# Designing a minibinder against a Haloferula DUF2017 family protein

This site on a DUF2017 family protein from Haloferula poses a problem of mixed chemistry. Its largely helical surface sets aromatic and aliphatic side chains among acidic and amide groups, so a binder must cover the greasy parts without stranding the polar ones. The starting design, a 63-residue minibinder, meets it with two helices.

Target sequence: MKAAPTLDGRVRIDPESELDLIVLRSIIPDAQGNGEALAARLGTGMDPSASEDWEDFVKPDLEEQFNQQVLTVAGVLAEAKPGVPLFIGKEDSDSWYGALNQARLALHDQHGFDDEEELEEMSEERAAARIRSHFYQVLQGLLLDVLMFP

Starting binder: MSKREALRRILRQFLRAADATEDQLRRQDGGSPGSREFRRALRSPQVSRDEVVRVIRRAIRAA

Co-folded model of the target and the binder:
């Protein structure tokens, strides 16, 4: 699978096989259901009275936004086919970045990755999750460089 | 305190915490400030901050 900037300032993803599509579509089950936890985590560090107001007035809106980001990406990936390029433009960059962020957070929480741990030392399930997490991070880096901070 | 006033207080505290995090990242960058890894380390929290700020400001307008 290839991902690269385009001449017109978008990000292009080329899924070359069904396996590439399986990896790409894994963003959704990895991210799904994690919007509440992320919204809660973003409110840590406030004083106690502000924390209560965060829970009441901000967290539900953030959770809804995070869930919508996942749904937006899911809609694009549902129509993806091998050999058919996908394009991410500036208007979708927040949704893709957010969905990838949720997926990476969830994998990190589930597997507890250690930067010093080698892939050969991991179970098959953890190694596959580490590989997905790295792919998500690479894709987020392209979004930053090409769409968000060109 | 009204919902709008509570949201403005939340926004101020969030921005203060986000500014402190950014300052810490800049101080820790004694190595390679122009590198791709440094640029990503600085920009990733900014994207998350900007997203949260937009949600809070939208909530303020609706309150």

All structures and effects below are computed predictions, and none has been confirmed by experiment. Mutations are always in the binder, and each mutant is made from and compared with the baseline, the best design so far.

## Mutant 1

Leu7Ala + Ile10Leu + Glu51Lys comes out far behind in the prediction, with no reliable docking arrangement. In the baseline, helix 1 places Leu7 against target Phe57 and Ile10 among target Met46, Asp53, Trp54 and Val58, while Glu51 on helix 2 hydrogen-bonds to target Gln69. Lost packing and reversed charge are both plausible causes.

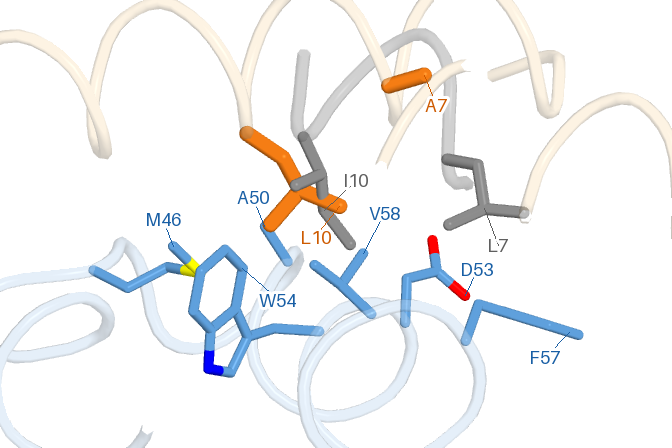
Ile10Leu and Leu7Ala near target Met46, Trp54 and Phe57, with old side chains gray, new ones orange and target residues blue. Here and below, any dashes link polar atoms that lie close in one sampled model; a bond that most other predictions lack is treated as absent in the text.

## Mutant 2

With Ile10Arg + Val52Ile + Arg58Gln, predicted binding is greatly reduced and the binder's placement becomes uncertain. Binder Arg58 only grazes the target, but Val52 nestles against target Leu42, Trp54 and Leu62. Added bulk there, or a charge in the mostly nonpolar surroundings of position 10, may be hard to accommodate.

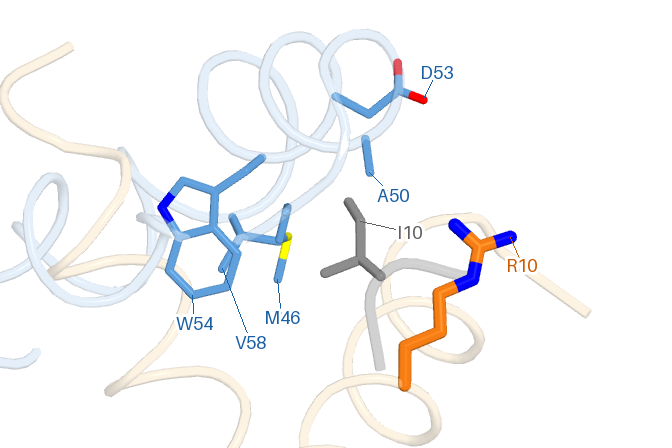
Ile10Arg, overlaid on the earlier pose, near target Met46, Asp53 and Trp54.

## Mutant 3

Ile10Val + Arg40His improves the modelled interface and becomes the baseline. The smaller valine keeps target Met46, Asp53 and Trp54, exchanging Val58 for Ala50. On helix 2, His40 still lies against target Gly141 and Leu144, but holds Asp145 by a hydrogen bond instead of a salt bridge. A compact branched residue seems to suit position 10, though the two effects are not separated.

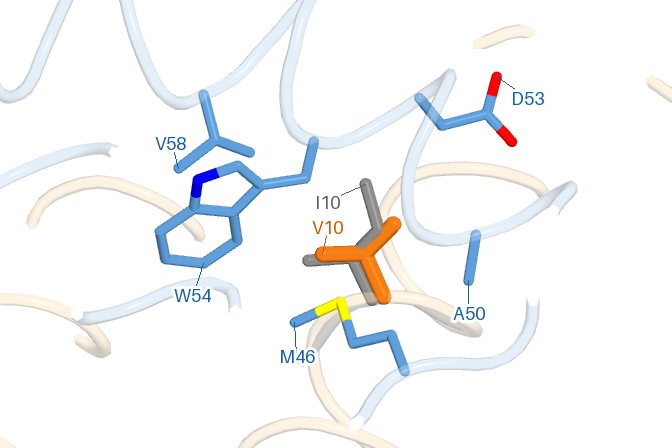
Ile10Val among target Met46, Ala50, Asp53, Trp54 and Val58.

## Mutant 4

Computed binding drops sharply for Leu7Gly + Val10Tyr + His40Phe, and no dependable pose emerges. Glycine has no side chain to offer target Phe57 and tends to destabilize helices. Tyrosine may overfill the valine's space, and phenylalanine cannot hydrogen-bond to target Asp145.

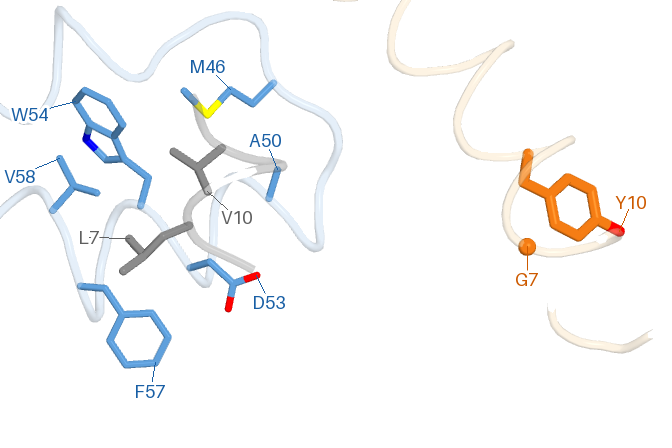
Val10Tyr and Leu7Gly, overlaid on the earlier pose, near target Trp54 and Phe57.

## Mutant 5

Ala6Lys + Ser48Tyr leaves predicted binding essentially unchanged, and the baseline stands. Both original side chains scarcely reach the target. Lys6 on helix 1 now rests against target Asp53, and Tyr48 on helix 2 covers target Leu38, Leu42 and Phe66. The contacts do not explain why this extra packing brings no gain.

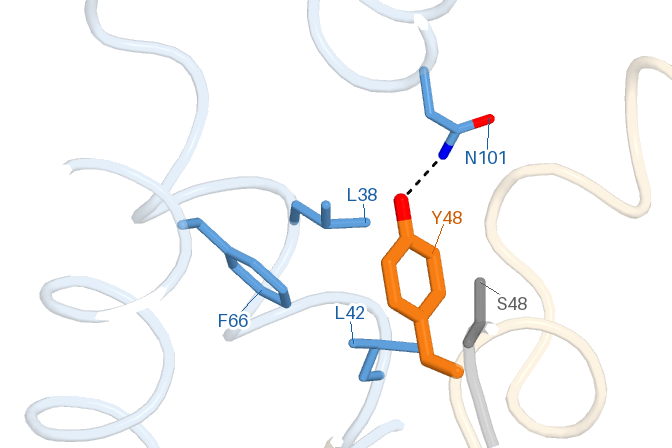
Ser48Tyr beside target Leu38, Leu42, Phe66 and Asn101.

## Mutant 6

Ala6Lys + Ser48Tyr + Glu51His comes out ahead in the prediction, and all three mutations are kept. Comparison with mutant 5 isolates Glu51His as the difference in this background. Glu51 hydrogen-bonds to target Gln65 and Gln69, whereas histidine keeps Gln65 and lays its ring against Phe66. Tyr48 also gains a hydrogen bond to target Asn101. Polar rings probably suit this boundary between amides and hydrophobic residues.

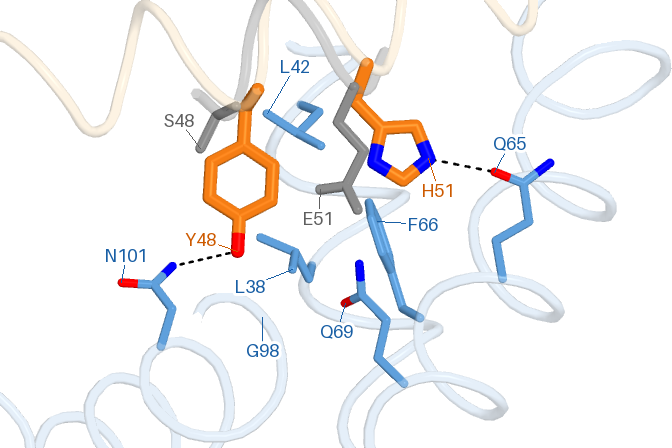
Ser48Tyr and Glu51His near target Leu38, Leu42, Gln65, Phe66 and Asn101.

## Mutant 7

The modelled interface deteriorates severely with Phe14Met + Arg43Lys + Tyr48Gln. Met14 still meets target Met46 and Trp54, and Lys43 still meets target Leu144 and Phe149. Gln48, however, gives up the tyrosine's hydrophobic packing and its hydrogen bond to target Asn101, making it the likeliest cause.

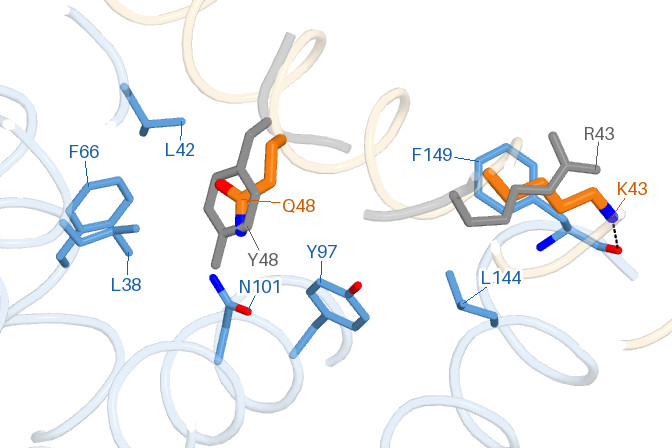
Tyr48Gln and Arg43Lys with target Leu38, Leu42, Phe66, Asn101, Leu144 and Phe149.

## Mutant 8

Gln13Ile + Ser44Leu + Val52Phe falls far behind in the prediction and has no trustworthy pose. Binder Ser44 contributes little contact, but isoleucine cannot reproduce the hydrogen bonds from Gln13 to the side chain and backbone of target Asp47. Phenylalanine may also crowd target Trp54 and Leu62, where valine fits.

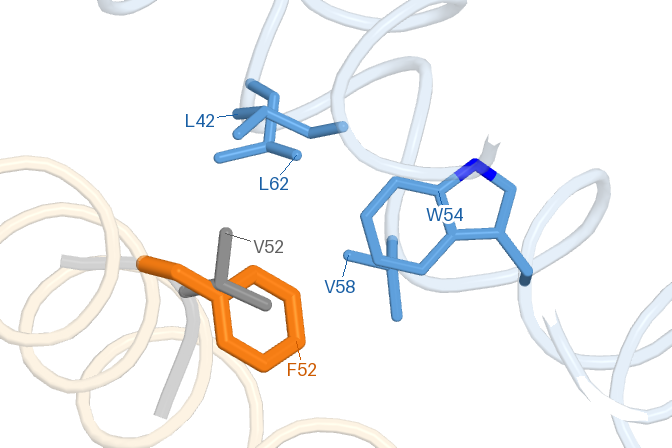
Val52Phe near target Leu42, Trp54, Val58 and Leu62.

## Mutant 9

For Arg9Leu + Val47Arg + Tyr48His, predicted binding is much reduced, again without a credible pose. Leucine cannot replace the hydrogen bond from binder Arg9 to target Ser49 or its salt bridge to Asp53. Arg47 brings charge to a position facing target Tyr97, Met148 and Phe149, and His48 offers a smaller ring. Any of these could matter.

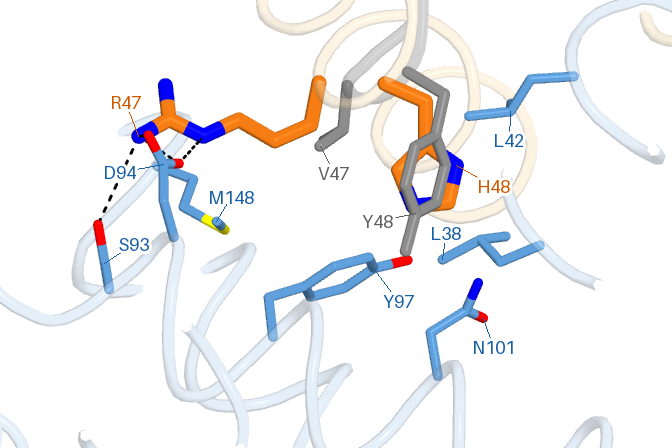
Tyr48His and Val47Arg near target Leu38, Leu42, Tyr97 and Met148.

## Mutant 10

Arg9Lys + Gln13Arg + Phe14Tyr sends computed binding steeply down. Lys9 keeps the charge but loses the salt bridge to target Asp53 and only brushes Ser49. Arg13 trades glutamine's hydrogen bonds for a salt bridge to target Asp47, and Tyr14 retains target Trp54 but not Met46. Hydrogen-bond geometry may count for more here than charge alone.

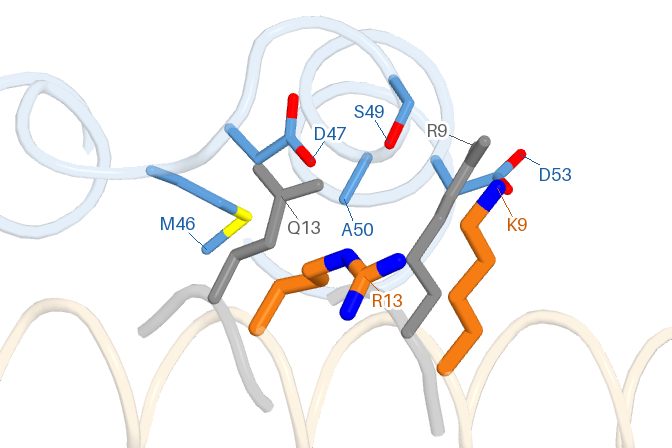
Gln13Arg and Arg9Lys beside target Asp47, Ser49 and Asp53.

## Mutant 11

Predicted binding is reduced by Arg36Ala + Ser44Leu + Val47Leu. Leu44 adds packing against target Tyr97 and Asn101, and Leu47 keeps the valine's partners, but Ala36 forfeits a salt bridge to target Asp145. That loss, or a poorer fit of the leucines, may outweigh the added contact.

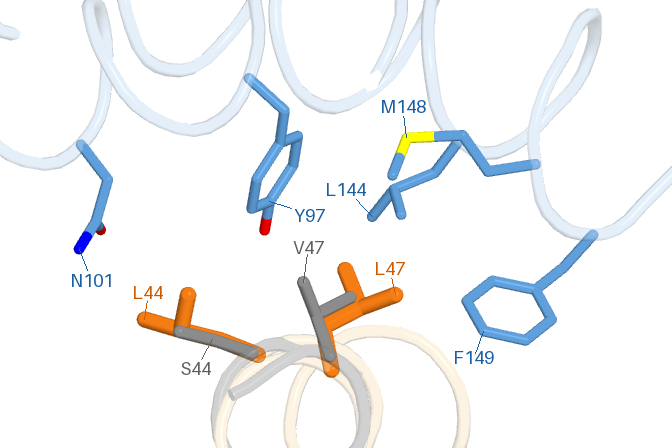
Val47Leu and Ser44Leu near target Tyr97, Asn101, Met148 and Phe149.

## Mutant 12

His40Ile + Arg43Tyr + Val55His comes out behind in the prediction. His55 adds a hydrogen bond to target Gln65, but Ile40 loses the one to Asp145. Tyr43 leaves target Leu144 and Phe149 for Arg41 and Leu105, and binder Tyr48 loses its bond to target Asn101. Helix 2 appears to shift, sacrificing established contacts.

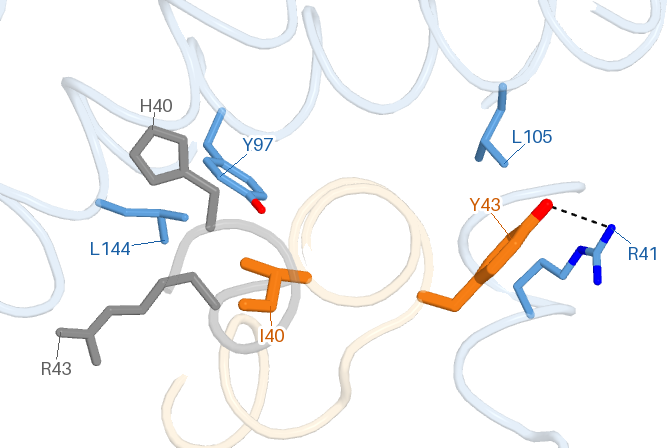
His40Ile and Arg43Tyr, with the old binder overlaid on the new pose, near target Arg41, Leu105 and Leu144.

## Mutant 13

With Leu7Tyr + Arg43Leu + Val47Tyr, the modelled interface deteriorates greatly. Tyr7 packs against target Phe57, and Tyr47 finds hydrogen bonds to target Gln69, Asp94 and Gly98. Yet positions 43 and 47 both abandon target Phe149, and binder His40 loses target Leu144 and Asp145. The large ring at 47 may push helix 2 out of place.

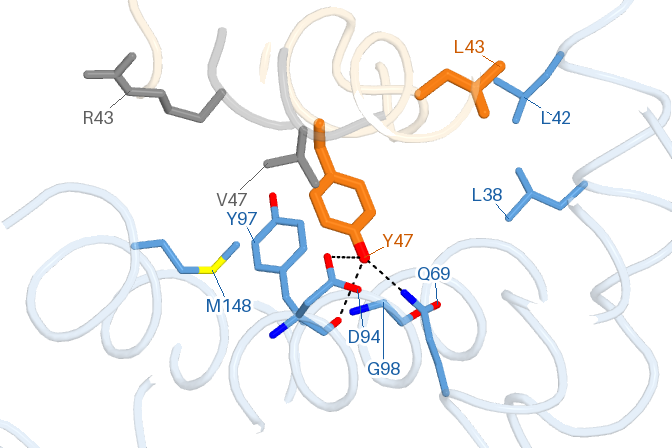
Val47Tyr and Arg43Leu near target Leu42, Gln69, Asp94, Tyr97 and Gly98.

## Mutant 14

Computed binding goes up with Asp29Phe + His40Arg + Ser44His, which becomes the baseline. Position 29 has no stable target contact before or after. His44 packs against and hydrogen-bonds to target Tyr97, which serine only skims. Binder Arg40 and Arg43 take over from Arg36 in pairing with target Asp145, and binder Gln46 reaches target Phe149. The histidine is a plausible contributor, but its effect is not isolated.

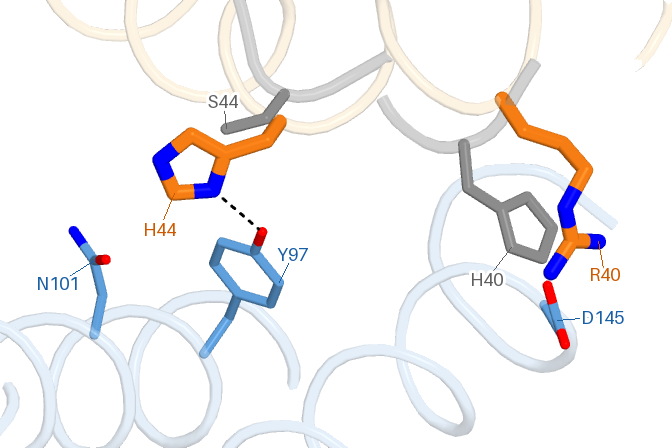
His40Arg and Ser44His, with the old binder overlaid on the new pose, near target Tyr97, Asn101 and Asp145.

## Mutant 15

Arg16Ala + Val47Ile finishes about level in the prediction and is not kept. Position 16 has no lasting target contact either way. Ile47 retains target Tyr97 and Met148 but loses Phe149, so its extra carbon seems tolerated without being useful.

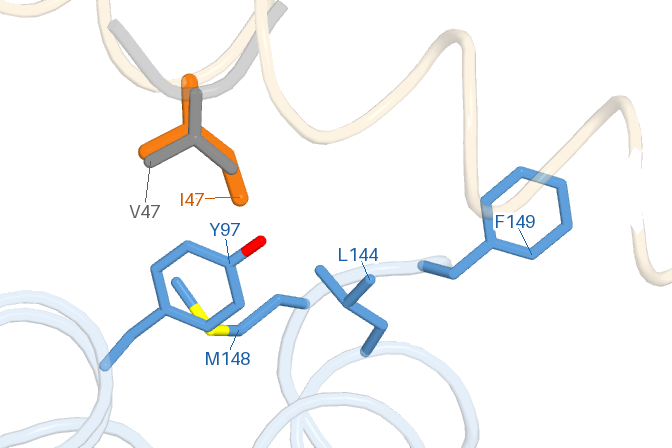
Val47Ile beside target Tyr97, Leu144, Met148 and Phe149.

## Mutant 16

The modelled interface holds steady with Arg4Lys + Arg40His, so the baseline remains. Position 4 lies off the interface. His40 hydrogen-bonds to target Asp145, while binder Arg36 and Arg39 supply the salt bridges. Arginine and histidine thus look interchangeable at 40, suggesting that the gains in mutants 3 and 14 owe more to their other mutations.

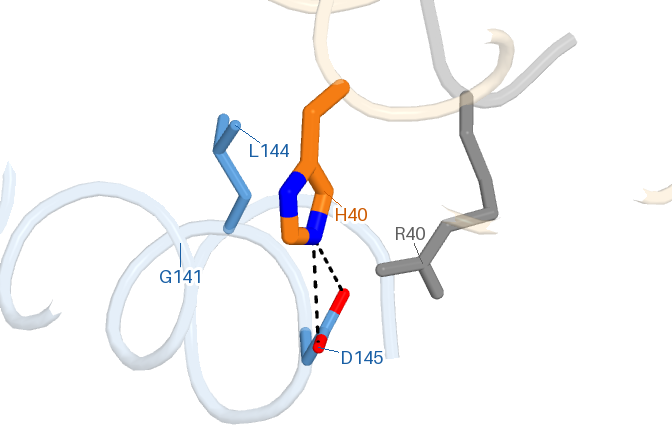
Arg40His beside target Gly141, Leu144 and Asp145.

## Mutant 17

Arg40His + Arg43Gln + Val47Ile makes no clear difference to computed binding and is set aside. Gln43 keeps target Phe149 but loses Leu144 and the salt bridge to Asp145, and Ile47 keeps all the valine's partners. His40, Arg36 and Arg39 of the binder engage target Asp145, apparently compensating.

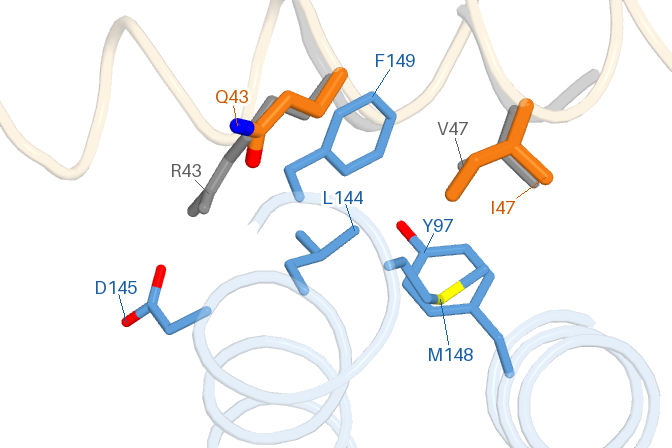
Val47Ile and Arg43Gln near target Tyr97, Asp145, Met148 and Phe149.

## What the target wants

The best design is mutant 14, which has a confidently modelled interface and comes out far ahead of the start in the prediction. Its net change is Ala6Lys + Ile10Val + Asp29Phe + Ser44His + Ser48Tyr + Glu51His.

Final binder: MSKREKLRRVLRQFLRAADATEDQLRRQFGGSPGSREFRRALRHPQVYRDHVVRVIRRAIRAA

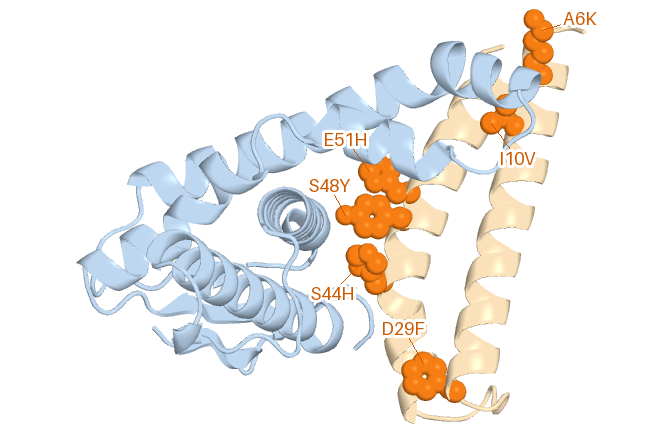
The final complex, with the target pale blue, the binder pale orange and side chains that differ from the start as orange spheres.

On helix 1, the predictions favor a compact branched residue at 10 and Phe14 against target Trp54, with Leu7 against target Phe57. They also favor keeping Arg9 for target Ser49 and Asp53, and Gln13 for target Asp47.

On helix 2, they favor polar rings that both pack and hydrogen-bond: His44 at target Tyr97, Tyr48 at Leu38, Leu42, Phe66 and Asn101, and His51 at Gln65 and Phe66. Binder position 47 suits valine or isoleucine, and Val52 fits among target Leu42, Trp54 and Leu62. Target Asp145 is best served by arginine or histidine at 40, supported by neighboring arginines.

The predictions disfavor mutants with large or charged residues at 10 and 47, added bulk at 52, smaller residues at 7 or in place of Tyr48, or nonpolar residues at 9, 13 and 40. Because these mutations come in combinations, each warning is an inference.